# Fitting a nanobody to the helices of Clostridium FlgN

How can a binder cover greasy side chains without stranding the charges beside them? This site on the FlgN protein from Clostridium poses that problem. Its helices mix leucine and isoleucine with asparagines, lysines and several acids, and any polar group that loses its water needs a new partner.

The target sequence is: MIKDLKSVLKQEINIVNNLLDLLEEQHSYLVNQEVFNLDSIISKIEVVGKALAKEETKRRTLLNDKTMSSLLLEFGEDTELEELYKGLLTLLENVKTQKDSNDLIIKQTLSYTNSMLNMLKPRKENNTYNVNGKFKK

The starting nanobody is: QVQLQESGGGLVQPGGSLRLSCAASGSGFRVSYLGWYRQAPGKQREPVAISPFTDSTIYAEPVKGRFTISRDNAQNKVYLQMNSLKPEDTAVYYCWLRNVVGSSESWGQGTQVTVSS

In silico complex, binder last:
């Protein structure tokens, strides 16, 4: 069990590292407004995300309802197992940070586009009530 | 593979400090064990400091409290801060990297550190 668990953790680390690389690449495309590359990178991120989910399922099956924390208490002298798990958690935090940063840029871009479209909407003749549109205020 | 290049060595008086730097090229730095080894004349190469990609660094007993290893994954660099240097620290210092997934190893060419009055 411990040997198989280490193997799965190593694979998860590899996959999360690839995901982080893709998210950093996405960030570059977003900041530099490289629109031709954005569709391609989204597809790559989805593929790697599915691979991570499969490896997480393998880990849960090996753990059989135990948590990694409870297992590390039981096998606390296995420093490689602890190092691999801590490393995975650190990489996942970096992924979350990078994903949140990318999502913020995406939201800002969408908000700007929506504001531009609202400013360009034609007014209907004979309708004077204020719809809850922000560009007329 | 990964190529490693050390810098920052030199001549320093006892009690002085040096900061070694190692630049890595290639992929996989973020998911690698990093370290510094040293080799004094007539002796075997020995580990000095090892940084897994967690916070759990390992130091050889003669350097504990005086040397600090650190890593910068954004710039693909690993550092060794050497304080309170002693003549016994005189050696060629080597940067070392081992990828966690593939288990491949890389070594730098070494940088000379000489501690002498």
């Amino acid at each position: 069990m411990i040997k198989d668990l280490k193997s799965v953790l190593k694979q998860e680390i590899n996959i999360v590292n690839n995901l982080l690389d893709l998210l950093e690449e996405q960030h570059s495309y977003l900041v530099n407004q490289e629109v031709f590359n954005l569709d391609s990178i989204i597809s790559k991120i989805e593929v790697v995300g599915k691979a991570l989910a499969k490896e997480e399922t393998k880990r849960r099956t090996l753990l059989n309802d135990k948590t990694m924390s409870s297992l590390l208490l039981e096998f606390g002298e296995d420093t490689e197992l602890e190092e691999l798990y801590k490393g995975l958690l650190t990489l996942l935090e970096n992924v979350k940070t990078q994903k949140d940063s990318n999502d913020l840029i995406i939201k800002q871009t969408l908000s700007y586009t929506n504001s531009m479209l609202n400013m360009l909407k034609p007014r209907k003749e004979n309708n004077t009530y204020n719809v809850n549109g922000k560009f007329k205020k | 593979q990964v190529q490693l290049q050390e810098s920052g060595g030199g001549l320093v008086q006892p009690g002085g400090s040096l900061r070694l730097s190692c630049a890595a090229s290639g992929s996989g730095f973020r998911v690698s064990y990093l370290g510094w080894y040293r080799q004094a004349p007539g002796k075997q190469r020995e580990p000095v400091a090892i940084s897994p990609f967690t916070d759990s660094t390992i130091y050889a007993e003669p350097v504990k409290g005086r040397f600090t290893i650190s890593r910068d994954n954004a710039q693909n660099k690993v550092y060794l801060q050497m304080n309170s240097l002693k003549p016994e620290d005189t050696a060629v210092y080597y940067c070392w990297l081992r990828n966690v997934v593939g288990s491949s190893e890389s070594w730098g060419q070494g940088t000379q550190v000489t501690v002498s009055s």

All structures here are models, and the effects on binding are estimates that no experiment has tested. Residues are numbered sequentially along each chain, without an antibody numbering scheme.

The nanobody engages the target through its three loops, CDR1, CDR2 and CDR3. In CDR1, Arg30 forms salt bridges with target Asp21 and Glu24, hydrogen-bonds to Asn17 and lies against Leu20 and Leu91. In CDR2, Phe53 rests on target Ile13 and Gly87, while Val101 of CDR3 meets target Asn14. Each mutant carries replacements in the nanobody and is compared with the working design, the best sequence up to that point.

## 1. Positions 31, 52 and 58

The mutant with valine 31 to glycine, proline 52 to glycine and isoleucine 58 to lysine is predicted to associate less readily than the working design. Val31 covers target Ile13, Asn17 and Leu91, Pro52 touches target Glu83, and Ile58 has no regular partner. Two glycines remove contact surface and could loosen the loops, but the mutant has no reliable modeled position, and the three effects cannot be separated.

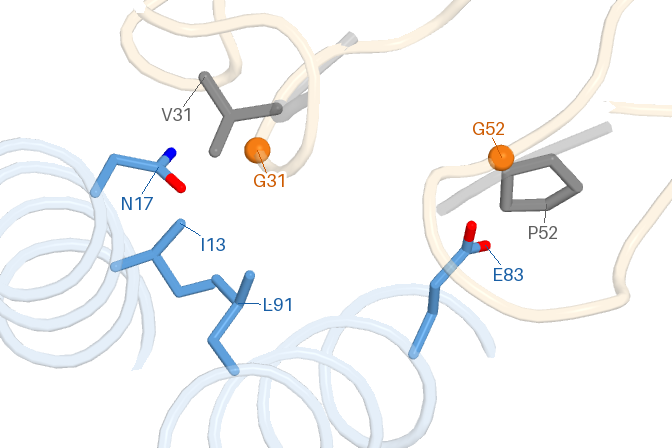
Valine 31 to glycine and proline 52 to glycine near target Ile13, Asn17, Glu83 and Leu91, with old side chains gray, new ones orange and target residues blue. The close-ups each come from a single predicted structure, whose polar contacts are dashed; the discussion ignores those that don't recur across predictions.

## 2. Position 100

Following valine 100 to glutamate, predicted binding is reduced. This CDR3 valine only grazes target Lys10 and Leu84. Glutamate might pair with the lysine, but no dependable complex emerges, perhaps because a charge is costly beside the leucine and the target's nearby acids.

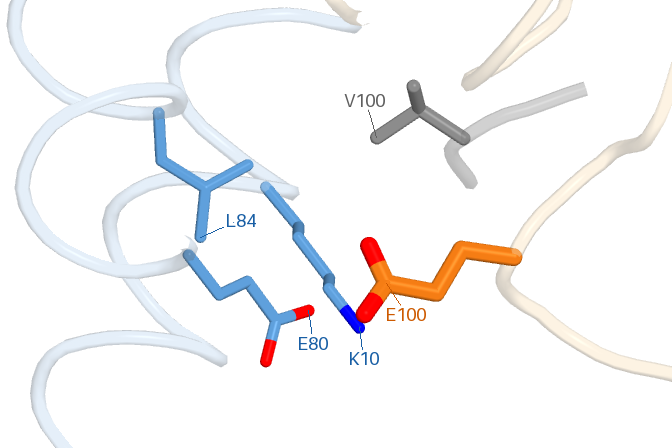
Valine 100 to glutamate, overlaid on the earlier pose, with target Lys10, Glu80 and Leu84.

## 3. Position 31

Valine 31 to proline probably impairs binding, according to the model, and leaves the pose uncertain. Proline is nonpolar, but its ring restricts the backbone and may not reproduce valine's fit against target Ile13, Asn17 and Leu91.

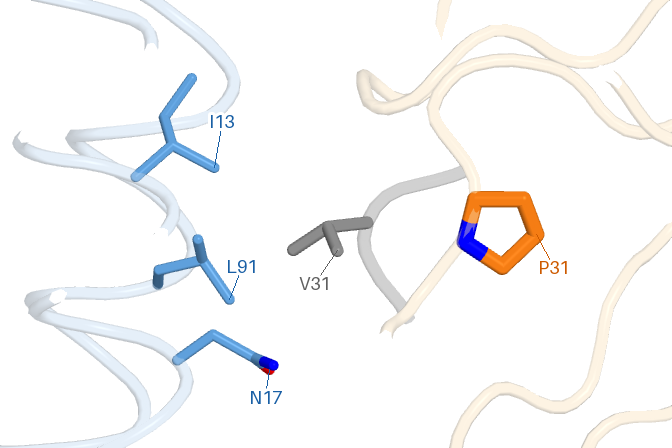
Valine 31 to proline, overlaid on the earlier pose, with target Ile13, Asn17 and Leu91.

## 4. Positions 33, 103 and 104

With tyrosine 33 to asparagine, serine 103 to aspartate and serine 104 to glutamate, the nanobody is expected to associate more readily. Position 33 gives up its contact with target Glu83. In CDR3, where neither serine had a partner, Asp103 forms a salt bridge with target Lys10 and Glu104 stays free. The binder's Phe53 also reaches target Leu91. The new charge pair is a plausible contributor, though it is not tested alone. All three replacements enter the working design.

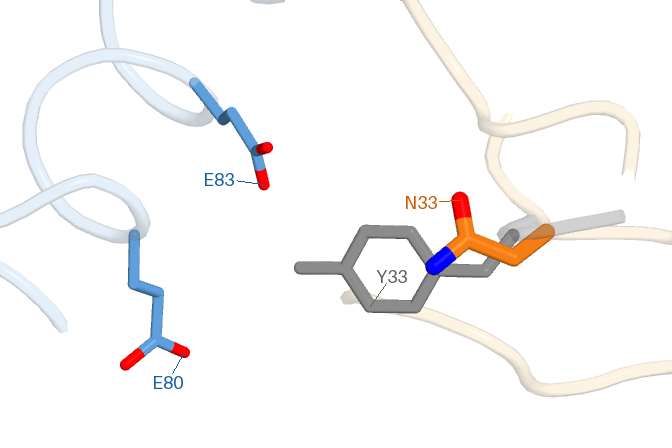
Tyrosine 33 to asparagine beside target Glu80 and Glu83.

## 5. Positions 31, 53 and 55

Following valine 31 to threonine, phenylalanine 53 to serine and aspartate 55 to glutamate, computed binding is greatly reduced. Val31 and Phe53 both cover target Ile13, whereas Asp55 has no steady contact. Putting hydroxyls in place of both nonpolar groups may spoil that patch, although the model offers no trustworthy arrangement to inspect.

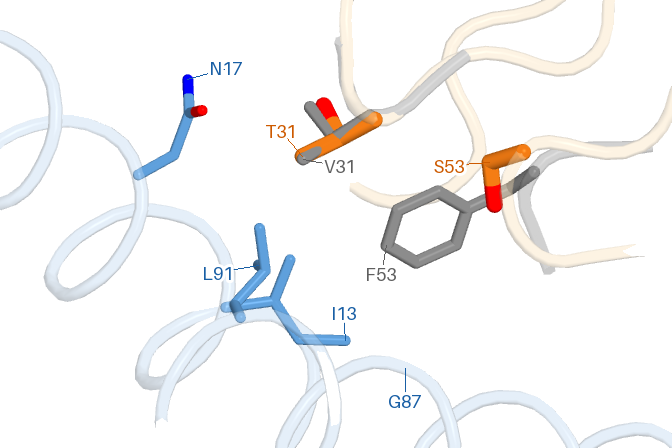
Phenylalanine 53 to serine and valine 31 to threonine, overlaid on the earlier pose, with target Ile13, Asn17, Gly87 and Leu91.

## 6. Positions 30, 53, 54 and 103

Together, arginine 30 to lysine, phenylalanine 53 to asparagine, threonine 54 to tyrosine and aspartate 103 to phenylalanine are predicted to impair binding severely. No clear pose remains. Lysine keeps the charge but lacks arginine's broad array of hydrogen-bond donors for target Asn17, Asp21 and Glu24. The ring at 53 and the acid facing target Lys10 also disappear, so several explanations compete.

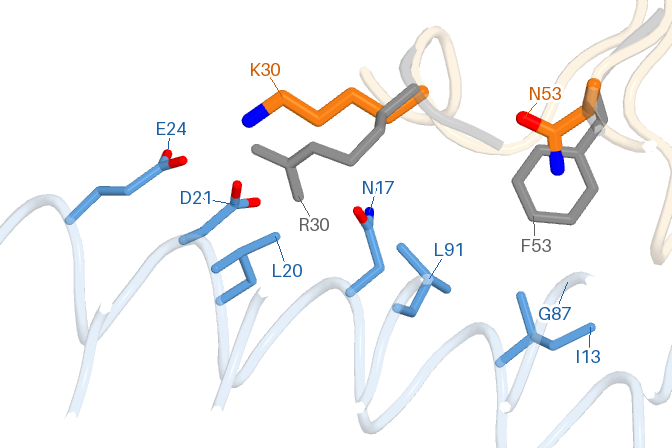
Arginine 30 to lysine and phenylalanine 53 to asparagine, overlaid on the earlier pose, with target residues including Ile13, Asn17, Asp21, Glu24 and Gly87.

## 7. Positions 53, 54 and 101

The mutant with phenylalanine 53 to tyrosine, threonine 54 to tyrosine and valine 101 to threonine associates far less readily in the model. Each replacement adds polarity or bulk: at 53 against target Ile13, Gly87 and Leu91, at 54 near Glu83, and at 101 against Asn14. With the complex poorly defined, none can be singled out.

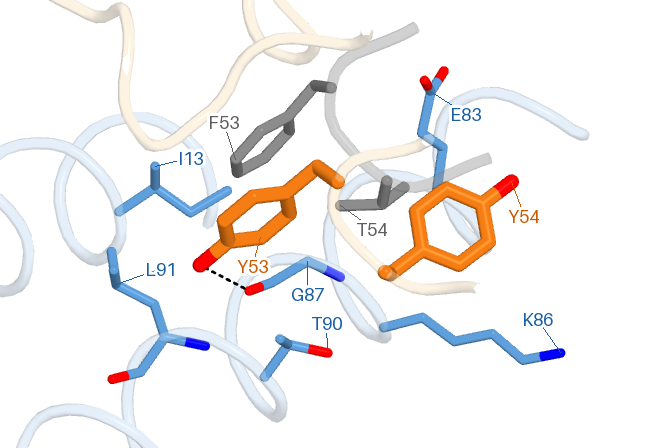
Phenylalanine 53 to tyrosine and threonine 54 to tyrosine near target Ile13, Glu83, Lys86, Gly87, Thr90 and Leu91.

## 8. Position 53

Following phenylalanine 53 to valine alone, predicted binding falls sharply and the pose becomes unreliable. Being nonpolar is apparently not enough. A glycine in a helix leaves room for a flat ring to lie close, and valine is probably too short to cover target Gly87 while reaching Ile13 and Leu91.

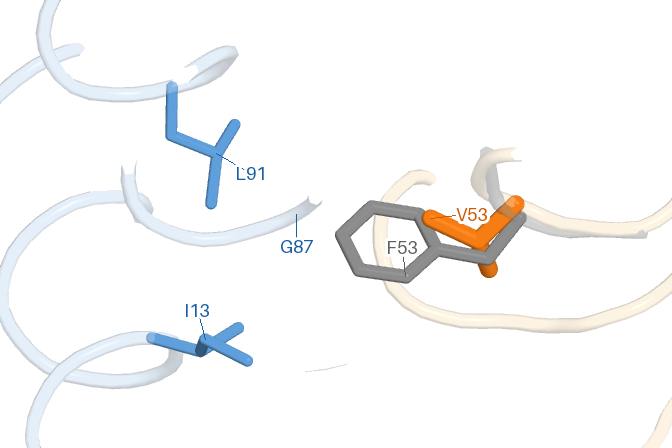
Phenylalanine 53 to valine, overlaid on the earlier pose, with target Ile13, Gly87 and Leu91.

## 9. Positions 55, 100 and 101

Aspartate 55 to methionine, valine 100 to alanine and valine 101 to tyrosine are expected to impair binding greatly. Shrinking one CDR3 valine and enlarging the other may upset the fit near target Lys10 and Asn14. No convincing complex is found, and methionine's part is unknown.

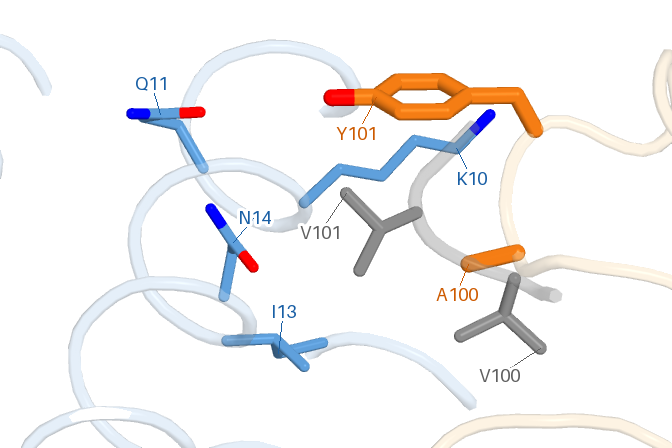
Valine 101 to tyrosine and valine 100 to alanine, overlaid on the earlier pose, with target Lys10, Gln11, Ile13 and Asn14.

## 10. Position 30

The arginine 30 to valine mutant is predicted to associate far less readily, with no settled pose. Valine can supply neither the salt bridges to target Asp21 and Glu24 nor the side-chain hydrogen bonding to Asn17. This single replacement suggests that the arginine is an anchor.

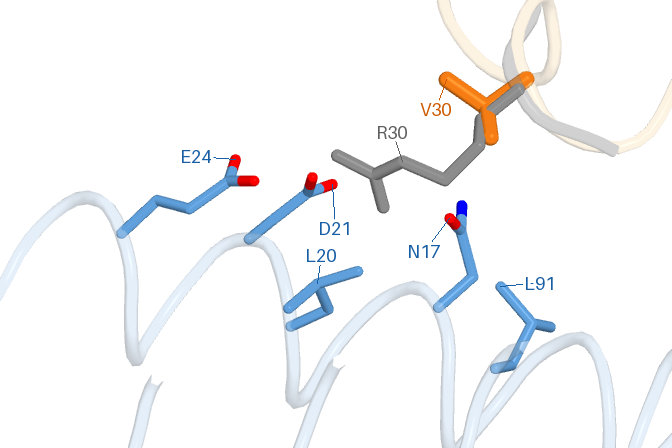
Arginine 30 to valine, overlaid on the earlier pose, with target Asn17, Leu20, Asp21, Glu24 and Leu91.

## 11. Position 52

Following proline 52 to tyrosine, modeled binding is enhanced. The proline has no steady contact by now, and tyrosine merely brushes target Glu83. The binder's Phe53 trades contact with target Leu91 for Glu83, while its Asp103 comes near the like charge of target Glu80. These shifts do not clearly explain the gain, though CDR2 may sit differently. Tyr52 is carried forward.

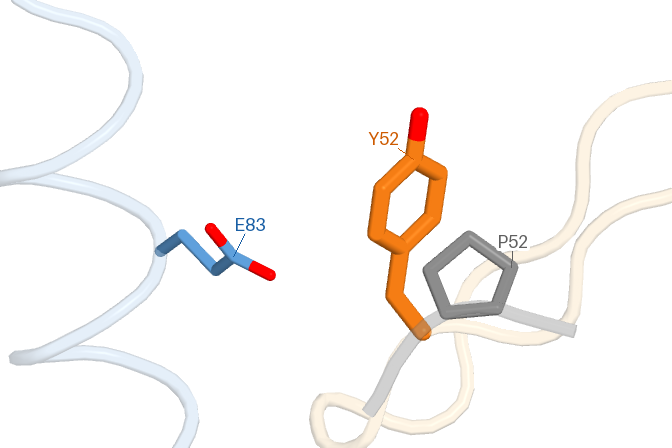
Proline 52 to tyrosine beside target Glu83.

## 12. Positions 30, 33, 53 and 100

Arginine 30 to leucine, asparagine 33 to histidine, phenylalanine 53 to lysine and valine 100 to glutamate probably impair binding severely, as modeled. The mutant cannot be placed with confidence. It strips the positive charge from target Asp21 and Glu24 and offers one to nonpolar Ile13. It also replaces Asn33, which now hydrogen-bonds to target Glu83, and repeats the unfavorable Glu100.

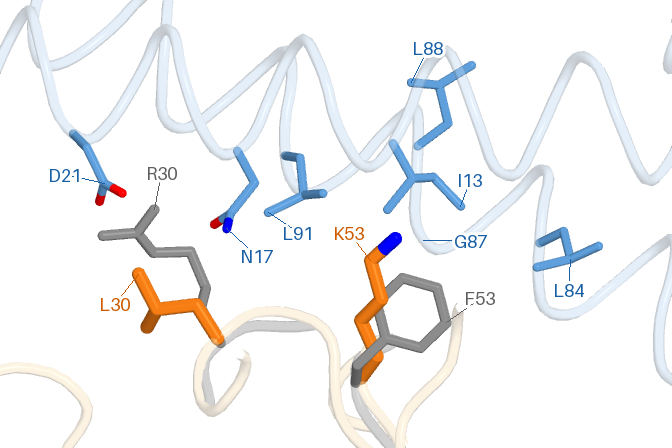
Arginine 30 to leucine and phenylalanine 53 to lysine, overlaid on the earlier pose, with target residues including Ile13, Asn17, Asp21, Gly87 and Leu91.

## 13. Position 103

The aspartate 103 to tryptophan mutant is computed to associate far less readily. Removing the acid should ease repulsion from target Glu80, but it sacrifices the salt bridge to Lys10. Without a reliable pose, we cannot tell whether the lost charge or the added bulk matters more.

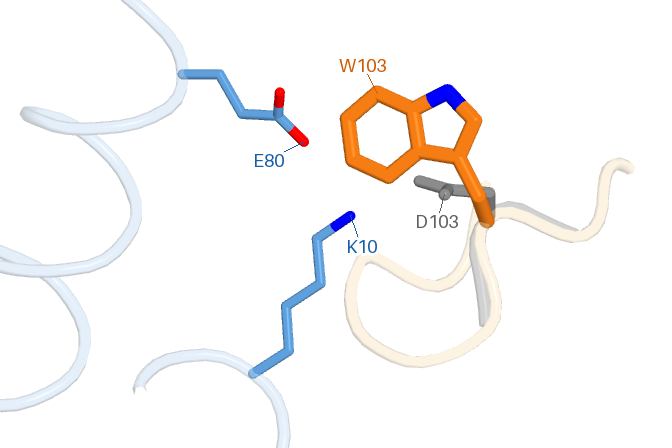
Aspartate 103 to tryptophan near target Lys10 and Glu80.

## 14. Positions 31, 53 and 103

Following valine 31 to isoleucine, phenylalanine 53 to leucine and aspartate 103 to tyrosine, predicted binding is much reduced and the pose is doubtful. The ring over target Gly87 and the acid facing Lys10 are both gone. Either loss could mask what isoleucine does against target Ile13 and Asn17.

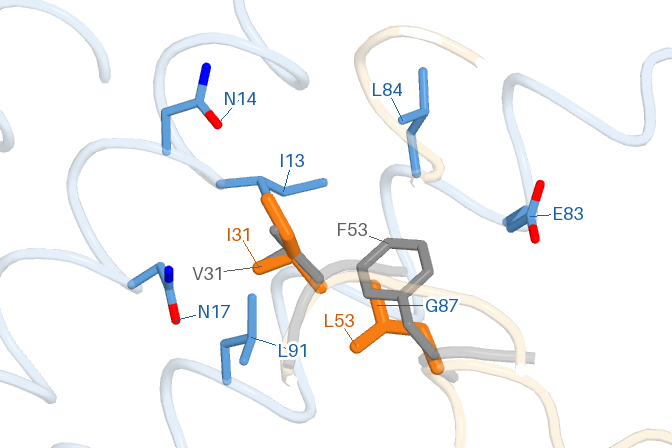
Phenylalanine 53 to leucine and valine 31 to isoleucine, with target residues including Ile13, Asn17, Glu83 and Gly87.

## 15. Position 101

Valine 101 to threonine is expected to impair binding greatly, and yields no dependable complex. The two side chains are nearly the same shape, but threonine swaps a methyl for a hydroxyl. Against target Ile13 and Asn14, that hydroxyl may lose water without finding a partner. This replacement alone could account for the result of mutant 7.

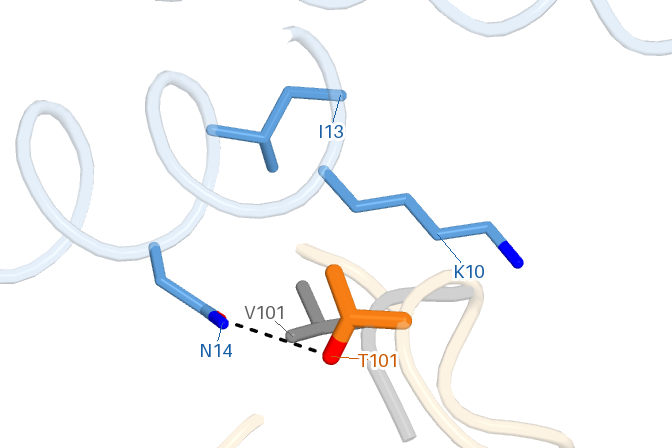
Valine 101 to threonine near target Lys10, Ile13 and Asn14.

## 16. Position 55

The aspartate 55 to glycine mutant is predicted to associate far more readily. Neither residue makes a steady contact with the target, so contacts do not explain the gain. Glycine may let CDR2 turn with less strain, or the loop may benefit from losing a charge. Gly55 joins the working design.

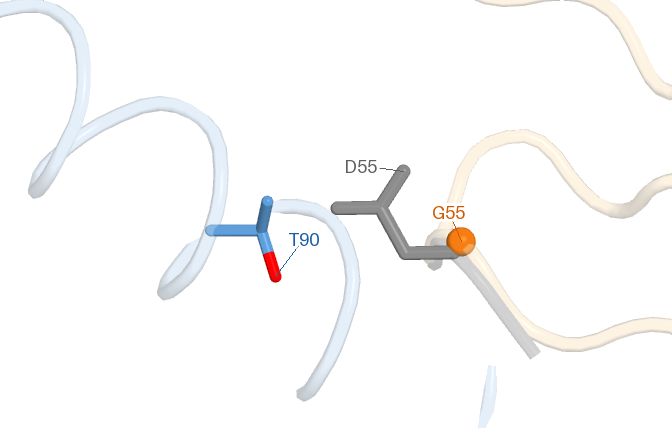
Aspartate 55 to glycine, with target Thr90.

## 17. Positions 31, 34, 58 and 102

Following valine 31 to isoleucine, leucine 34 to valine, isoleucine 58 to lysine and glycine 102 to threonine, computed binding is enhanced. Ile31 keeps valine's contacts with target Ile13 and Asn17, perhaps filling the space better. The other positions have no regular target partner before or after, and the credit cannot be divided. All four are kept, including Ile31 and Lys58, which earlier appeared in unfavorable combinations.

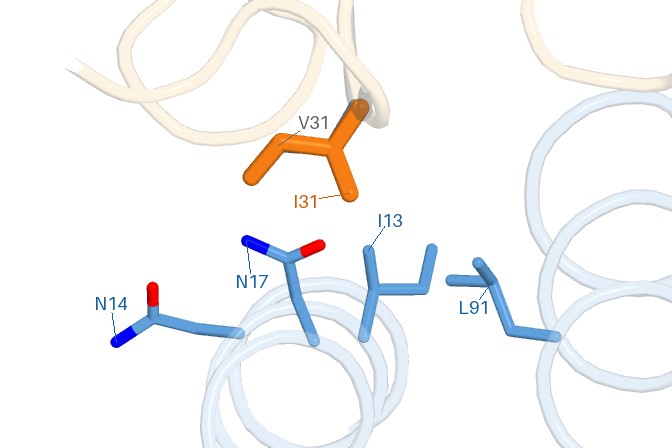
Valine 31 to isoleucine near target Ile13, Asn14, Asn17 and Leu91.

## 18. Position 54

Threonine 54 to proline is predicted to impair binding. Proline still meets target Lys86 and Gly87 but exchanges Glu83 for Thr90. The binder's Phe53 likewise leaves Glu83 for Leu91, its Asn33 loses the hydrogen bond to Glu83, and its Val100 leaves target Leu84. The rigid ring appears to shift the nanobody away from Glu83, so Thr54 stays.

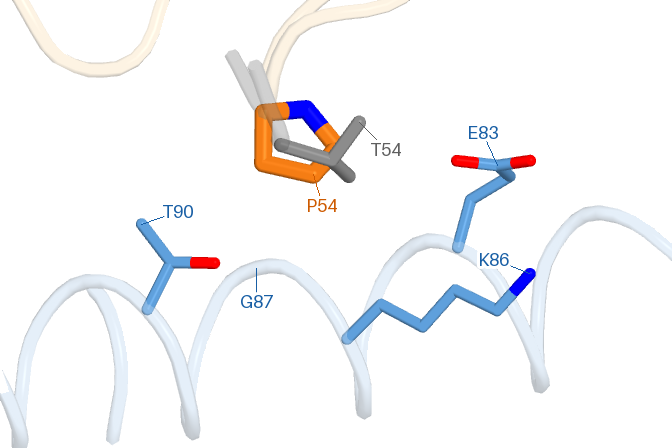
Threonine 54 to proline near target Glu83, Lys86, Gly87 and Thr90.

## What this surface asks of a binder

The best design is mutant 17, with a confidently modeled interface and predicted binding far better than at the start. It carries Ile31, Asn33, Val34, Tyr52, Gly55, Lys58, Thr102, Asp103 and Glu104.

Its sequence is: QVQLQESGGGLVQPGGSLRLSCAASGSGFRISNVGWYRQAPGKQREPVAISYFTGSTKYAEPVKGRFTISRDNAQNKVYLQMNSLKPEDTAVYYCWLRNVVTDEESWGQGTQVTVSS

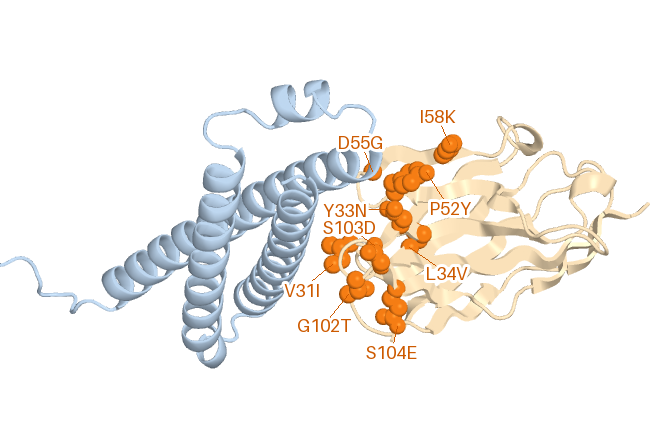
The final complex, with the target pale blue, the binder pale orange and side chains that differ from the start as orange spheres.

The predictions favor a nonpolar center flanked by matched charges. At the center, target Ile13 is covered by valine or isoleucine at binder position 31, valine at 101 and phenylalanine at 53, whose ring also lies over target Gly87. On the flanks, the binder's Arg30 serves target Asn17, Asp21 and Glu24, and its Asp103 pairs with target Lys10. The binder's Asn33 and Thr54 hold target Glu83, and its Val100 meets target Leu84. Away from direct contact, the models favor tyrosine at 52 and especially glycine at 55.

They disfavor removing the arginine at 30 or the ring at 53, and placing proline at 31 or 54, glutamate at 100, threonine at 101 or a bulky aromatic at 103.